The starting design is an antibody Fv whose heavy chain (HC) and light chain (LC) sit against a mostly helical patch of a DNA invertase Pin-like site-specific DNA recombinase from Breznakia. All structures here, and all verdicts on whether a mutation helps, harms or preserves binding, are computed rather than measured.

Target sequence: MTKIKFIAVYTHEGNGTNHLTDHEDCYAFLGAYELKYGTKNYAEKDIESEEKPQLLDLQYDMRDGLVSLVVVSELSRLATTKTELKNYLNIFKENNIGLVSLKEKIEIDFEDSIKQ

Starting design: VH: QVQLQQPGAEVVKPGASVRLSCKASGYTFTSYYMNWVKQRPGQGLEWIGNINPENGETNHNEKFKSKATLTADTSSSTAYMQLSSLTSDDSAVYYCARQDQKYGAFDYWGQGTTLTVSS VL: DVQMTQSPASLSVSVGETVTITCRASENILGFLAWYQQKQGKSPQLLVYAVSKLEAGVPSRFSGSGSGTQYSLKINSLQSEDFGSYYCQHVLNIPFTFGSGTKLEIK

Folding the sequences together gives this model.
Amino acid sequence: MTKIKFIAVYTHEGNGTNHLTDHEDCYAFLGAYELKYGTKNYAEKDIESEEKPQLLDLQYDMRDGLVSLVVVSELSRLATTKTELKNYLNIFKENNIGLVSLKEKIEIDFEDSIKQ
Amino acid sequence: QVQLQQPGAEVVKPGASVRLSCKASGYTFTSYYMNWVKQRPGQGLEWIGNINPENGETNHNEKFKSKATLTADTSSSTAYMQLSSLTSDDSAVYYCARQDQKYGAFDYWGQGTTLTVSS
Amino acid sequence: DVQMTQSPASLSVSVGETVTITCRASENILGFLAWYQQKQGKSPQLLVYAVSKLEAGVPSRFSGSGSGTQYSLKINSLQSEDFGSYYCQHVLNIPFTFGSGTKLEIK
């Protein structure tokens, strides 16, 4: 059974005063893909907290088969250590999820993942 | 309304096999992994393994791979665990538990079957 | 395999006190963590899932927190019905191992 999937945009929006750059950059990258495939924005509001509740919700949505692609402004939004990055890459592989990271210019399985 | 029904007790002799049952009701049986958990008297919880009732696929804690065989009968909404070559170390309470699809937590548990392996 | 180290193993406290139980994973489990309560002679019951989400019917005096390898369950203003054993469990990958448990006893 194939679930209808969406593109996940994960952003660090700050505590209300500097929250626009990630969102604007990620959605500018997506352009028309936003409307064609649907998106869900996971916006962290308290970016100084070590508890990333939006990232946690994203992780569970990825394992639930709801996510086709993850878009972030930069890799450090997802992972600050090599071990964390390895764990996320495994989740992406196990669930056939693409990754776009704008700063590093990374596009892994971008168009293939969203056409499913 | 979700219920997992297990027999309360089983007494068996060393060297025998036993098949423990877990009858599910109140939800779509084939949509959720069923897990089995061991608890020796006064001890903690050990994950034994699980089964996907839709296709029969199983996963085991390596410690229990040769000890436990997991099956499911979709027509009766019943999961089974067969324990082989029983020893006194197998005396424990055995729980079945449903695994939530999204969060993976064990959201509903049976009341447990107390297995006594006694000569 | 991910090992779950839980502390304390037991704790003797009075009604009204605040209790914190901790759980450490041998690897980053990315918040794939649940907590269970087991009262004497009963089966375990899901208490907290996804680190901090309370199962339906769980009182708000329970709270979960943590990330990475370090997680905590906090019980504010302990009630008499809270005595029993508590277990953490990771649900990142198989085997889905449990912590060794914390027995919460009345003082």

Residues are numbered sequentially along each chain, not by an antibody scheme. Target Y60 is the hub of the site, surrounded by HC K102, HC Y103, LC F32 and LC A50 and hydrogen-bonded to the backbone of LC G31. Salt bridges join HC K102 to target D61 and LC K53 to target D57. LC L30 reaches target N87 and Y88, the backbones of LC V91 and L92 hydrogen-bond to target R63, and the LC framework meets target loop residues E50 and E51. Each step mutates the parent sequence, meaning the best design so far.

Step 1 is LC F32I, in CDR-L1, where the phenylalanine lies against target Q59, Y60, R63 and I91. With this mutation, the binder is predicted to bind the target far less avidly. No reliable placement emerges, so there are no new contacts to read. Isoleucine may fit poorly in the space the flat ring occupied. The parent sequence stays.

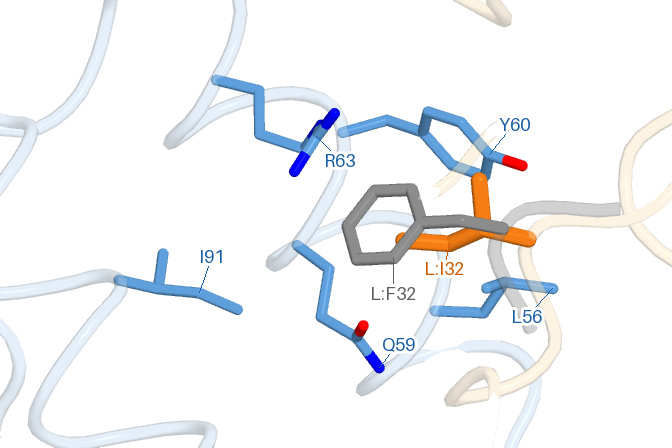
LC F32I is shown with target L56, Q59, Y60, R63 and I91, with the old side chain gray, the new one orange and target residues blue. Each close-up shows one of several predicted models, with close polar atoms joined by dashes; only those that persist from model to model count as bonds in the text.

Step 2 is LC V91F, in CDR-L3, where valine hydrogen-bonds to target R63 through its backbone. According to the prediction, it makes the binder better at holding the target. Phenylalanine keeps the same bond, so the contacts do not explain the gain, though the larger side chain might steady the loop. LC V91F is carried forward.

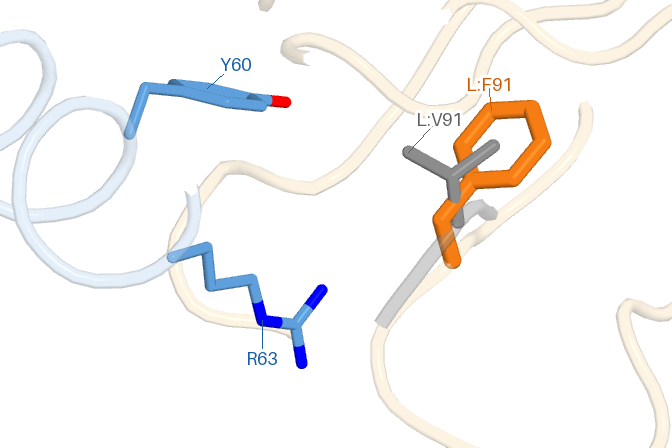
LC V91F is shown beside target Y60 and R63.

Step 3, LC F32W, enlarges the ring that rests on target Q59, Y60, R63 and I91. The variant behaves in the model as a severely compromised binder. It finds no dependable position on the target, perhaps because the double ring is too bulky for this spot, and it is dropped.

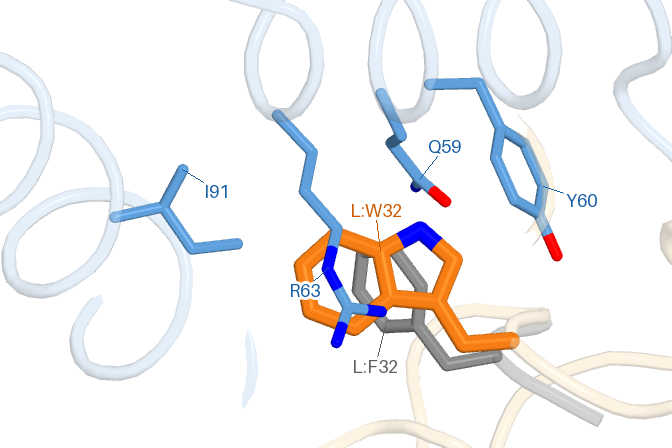
LC F32W is shown among target Q59, Y60, R63 and I91.

Step 4, LC F32T, replaces the same ring with a small polar side chain. It yields a binder expected to grip the target about as firmly as the parent sequence, which is retained. Threonine only grazes target Q59, Y60 and R63. The hydrogen bonds that LC N28 makes to target E84 and N87 in the parent sequence disappear, as does the one from LC F91 to target R63. The contacts do not explain why these losses are tolerated, but a ring is evidently not essential here.

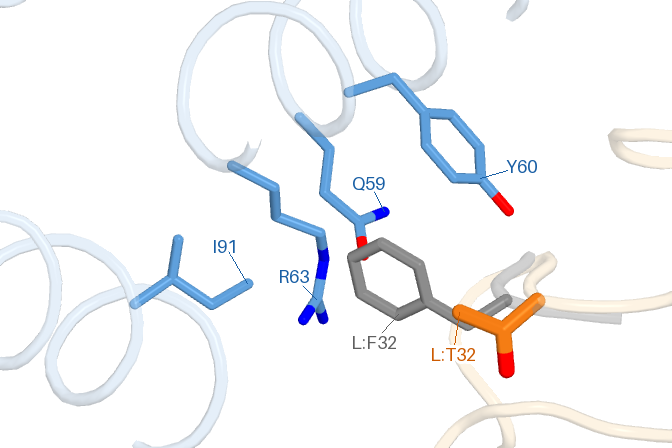
LC F32T is shown with target Q59, Y60, R63 and I91.

Step 5 is LC L30R, in CDR-L1. The leucine nestles against target N87 and Y88 while its backbone hydrogen-bonds to target Q59. With arginine, the binder is expected to bind less avidly. The new residue trades those contacts for one with target I91, LC F32 loses its own contact with I91, and LC N28 loses its bonds to target E84 and N87. A long, charged side chain probably unsettles a loop that relies on nonpolar packing. The mutation is discarded.

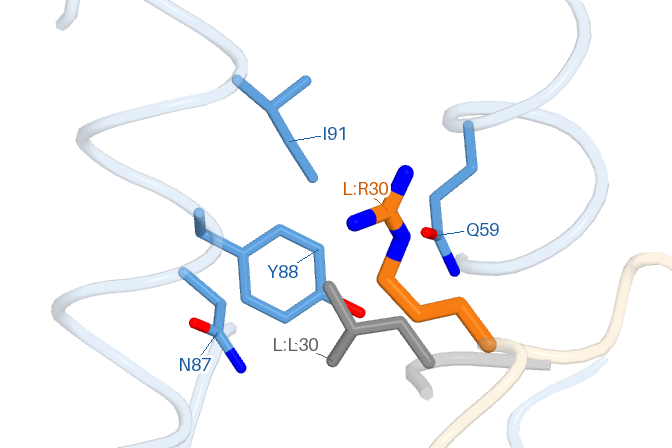
LC L30R is shown near target Q59, N87, Y88 and I91.

Step 6, LC L30M, changes the same leucine beside target N87 and Y88. According to the prediction, it improves the binder's hold. Methionine preserves that packing and the backbone bond to target Q59, although LC N28 loses its backbone bond to target N87. A flexible, uncharged side chain may follow this surface more closely than a branched one. LC L30M joins the parent sequence.

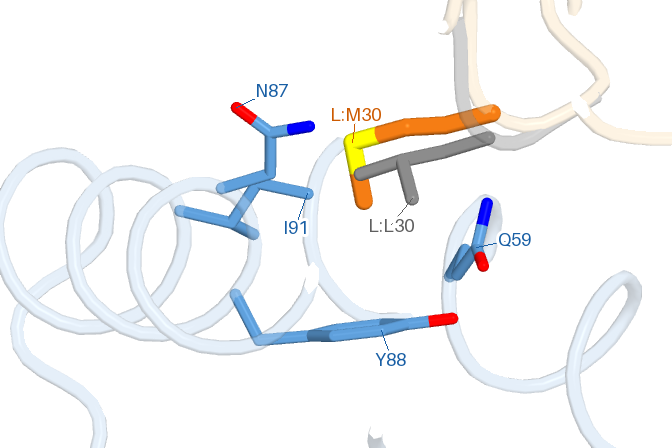
LC L30M is shown near target Q59, N87, Y88 and I91.

Step 7 is HC K102G, in CDR-H3. The lysine lies along target Y60, D61 and D64 and forms a salt bridge with D61. The variant is modelled as a much weaker binder, with no trustworthy bound arrangement. Glycine removes both the charge and the hydrocarbon stem and may also loosen the loop, any of which could account for the loss. Lysine stays.

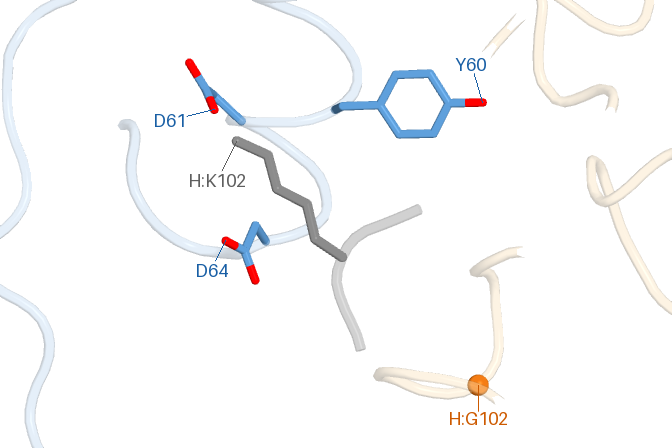
HC K102G is laid onto the earlier design's pose, with target Y60, D61 and D64.

Step 8 is HC K102M + HC Y103S + LC F91L. In the parent sequence, the lysine pairs with target D61, the tyrosine leans on target Y60, and the phenylalanine's backbone bonds to target R63. The combination yields a binder predicted to grip far less firmly. It cannot be placed with confidence and is rejected. Removing a charge and two rings plausibly strips too much from the centre of the site, but the blame cannot be assigned to one mutation.

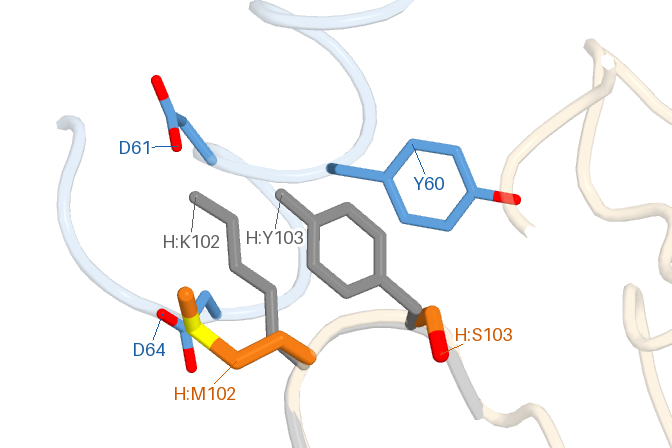
HC K102M + HC Y103S is laid onto the earlier design's pose, with target Y60, D61 and D64.

Step 9, HC K102R, puts a different positive side chain where lysine meets target Y60, D61 and D64. With it, the binder is predicted to bind less avidly. Arginine keeps the salt bridge to target D61 and the contact with D64 but no longer rests on Y60, while LC M30 gains a contact with target Q59. Charge alone seems insufficient, and lysine's fit against the target ring probably matters too. The parent sequence is unchanged.

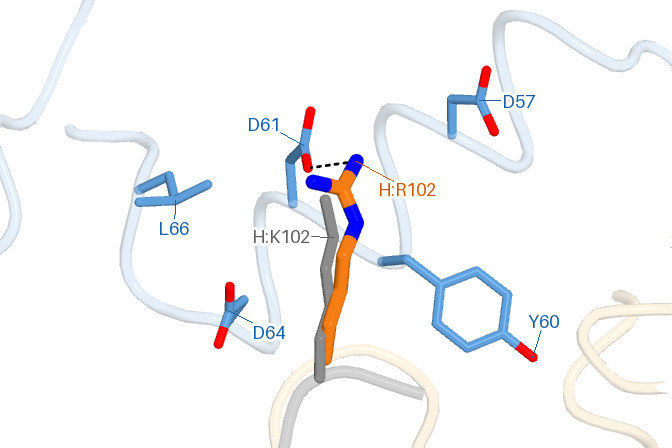
HC K102R is shown with target D57, Y60, D61, D64 and L66.

Step 10 is HC Q99E + HC Q101K + LC F32Y. In CDR-H3, Q99 has no lasting target contact and Q101 just brushes target D64, while LC F32 lies against target Q59, Y60, R63 and I91. According to the prediction, the set makes the binder better at holding the target. Neither new HC residue makes a steady contact. The tyrosine stays against target Q59, Y60 and R63 and adds a hydrogen bond to Q59, but the contact with target I91 goes, as does the bond from LC F91 to target R63. The new hydroxyl is a plausible contributor, yet the HC charges could act indirectly, and no mutation is isolated. All three are carried forward.

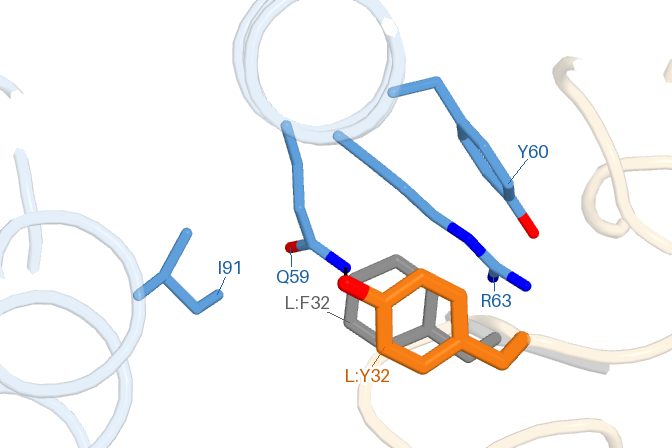
LC F32Y is shown among target Q59, Y60, R63 and I91.

Step 11, LC M30L, restores the original leucine where methionine touches target N87 and Y88. The variant behaves computationally as a compromised binder. Leucine retains the backbone bond to target Q59 and the contact with N87 but misses Y88, supporting the idea that methionine's reach suits this surface. Methionine is kept.

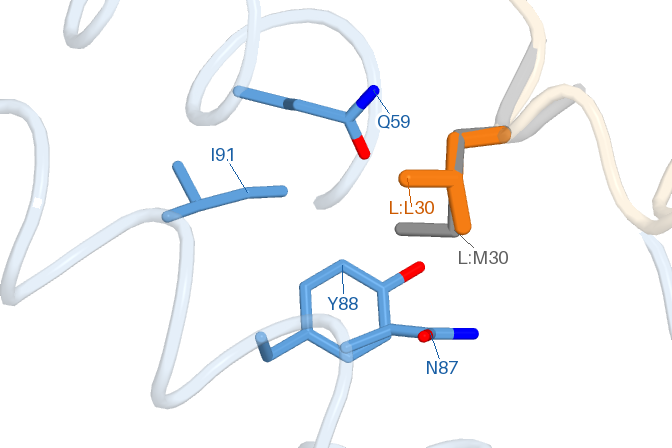
LC M30L is shown near target Q59, N87, Y88 and I91.

Step 12 is LC K53L, in CDR-L2, where lysine forms a salt bridge with target D57. It yields a binder computed to grip far less firmly than the parent sequence. Leucine makes no persistent target contact, presumably because a nonpolar side chain has little to offer a carboxylate. The mutation is dropped.

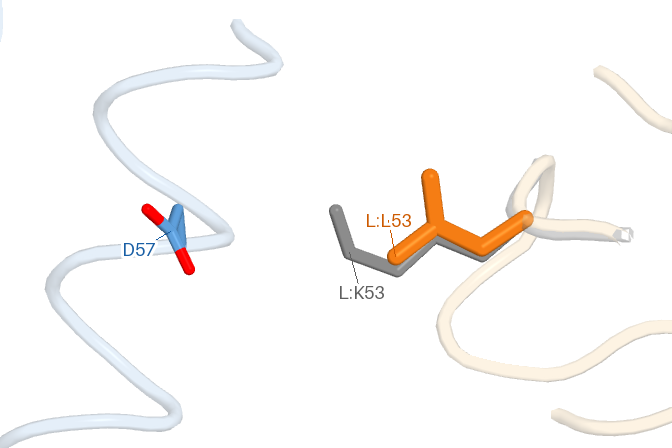
LC K53L is shown with target D57.

Step 13 is LC Y32H. The tyrosine hydrogen-bonds to target Q59 and sits against Q59, Y60 and R63. With histidine, the binder is expected to bind far less avidly, and no convincing complex emerges. The smaller, more polar ring may reproduce neither the packing nor the bond, although threonine's earlier tolerance shows that size and polarity are not the whole story. Tyrosine remains.

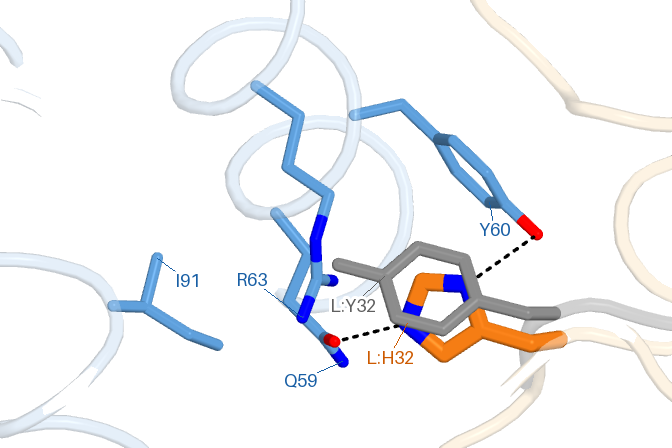
LC Y32H is shown among target Q59, Y60, R63 and I91.

Step 14, LC K53Q, swaps the lysine paired with target D57 for a neutral polar residue. According to the prediction, it makes the binder far worse at holding the target. Glutamine, like leucine, finds no steady partner. The two results together suggest that this position needs positive charge, and the lysine stays.

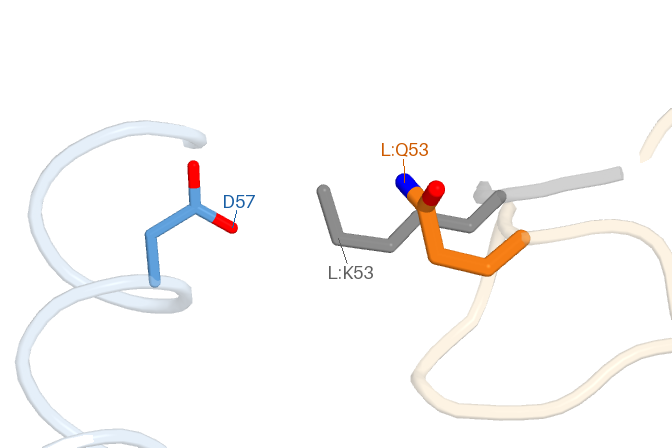
LC K53Q is shown with target D57.

Step 15 is HC K102Y + LC A50Y + LC V51D. The lysine spans target Y60, D61 and D64, while in CDR-L2 the alanine touches target Y60 and the valine touches target L56. The variant is modelled as a badly compromised binder, without a reliable placement, and is set aside. The lost salt bridge, crowding around target Y60 and an acid beside nonpolar target L56 are all possible causes that this step cannot separate.

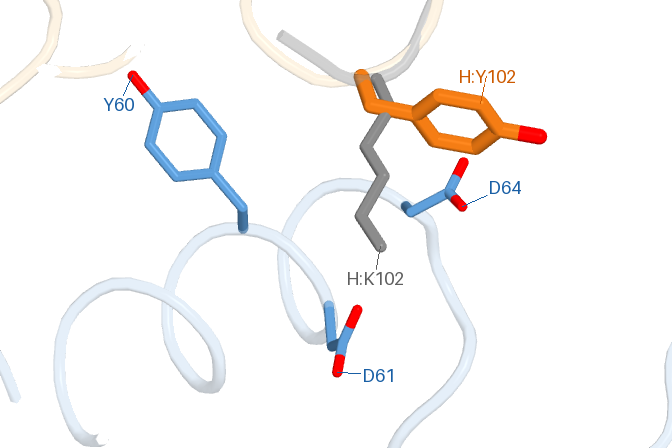
HC K102Y is laid onto the earlier design's pose, with target Y60, D61 and D64.

Step 16, LC A50V, changes only the alanine that abuts target Y60. It yields a binder predicted to grip far less firmly than the parent sequence. Its position on the target is uncertain, but a likely reason is that the space beside the target ring admits little more than a methyl group. Alanine is retained.

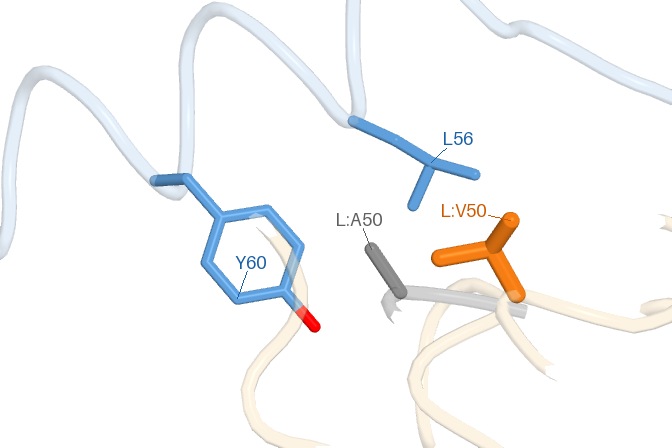
LC A50V is shown beside target L56 and Y60.

Step 17 is LC F96S, at a CDR-L3 position with no lasting target contact. With this mutation, the binder is predicted to bind more avidly. Serine does not engage the target either, but HC K102 gains a salt bridge to target D64 and a backbone hydrogen bond to target R63, and LC F91 now rests on target Y60. Removing a bulky group behind the interface may let the neighbouring loops settle closer. The mutation is kept.

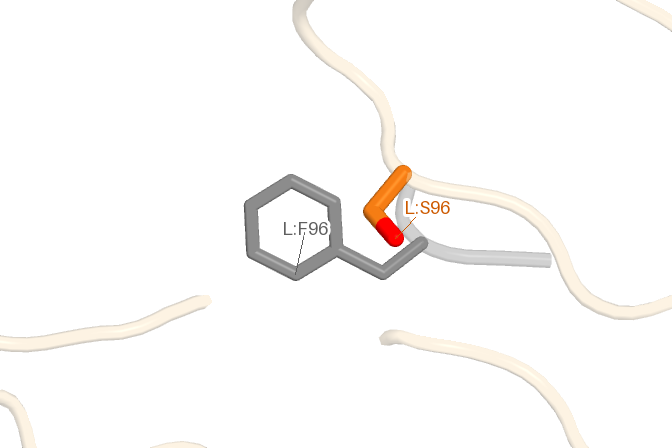
LC F96S is shown with no target residue close enough to be drawn.

The best design overall is HC Q99E + HC Q101K + LC L30M + LC F32Y + LC V91F + LC F96S. It is predicted to bind far better than the starting design, and its interface is modelled with confidence.

Final design: VH: QVQLQQPGAEVVKPGASVRLSCKASGYTFTSYYMNWVKQRPGQGLEWIGNINPENGETNHNEKFKSKATLTADTSSSTAYMQLSSLTSDDSAVYYCAREDKKYGAFDYWGQGTTLTVSS VL: DVQMTQSPASLSVSVGETVTITCRASENIMGYLAWYQQKQGKSPQLLVYAVSKLEAGVPSRFSGSGSGTQYSLKINSLQSEDFGSYYCQHFLNIPSTFGSGTKLEIK

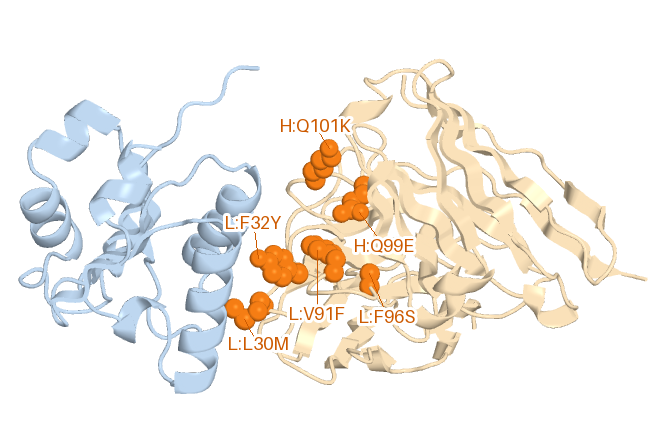
The whole final complex is shown with the target pale blue, the binder pale orange and the side chains that differ from the start as orange spheres.

For this target, the predictions favor a binder that closely surrounds target Y60 and meets the nearby aspartates with lysines. HC K102 does both, lying on the ring while pairing with target D61 and D64, and even arginine serves less well. LC K53 supplies the charge for target D57. Around target Y60, the favored arrangement has aromatic side chains at HC 103 and LC 91, a backbone hydrogen bond from LC G31 and a small alanine at LC 50, with LC V51 covering target L56. LC 30 does best with methionine against target N87 and Y88. LC 32 accepts phenylalanine or tyrosine, the latter bonding to target Q59, and it tolerates threonine. Behind the interface, serine is preferred to phenylalanine at LC 96.

The predictions argue against removing the charge of either interface lysine, enlarging LC A50, placing arginine at LC 30, or using isoleucine, tryptophan or histidine at LC 32.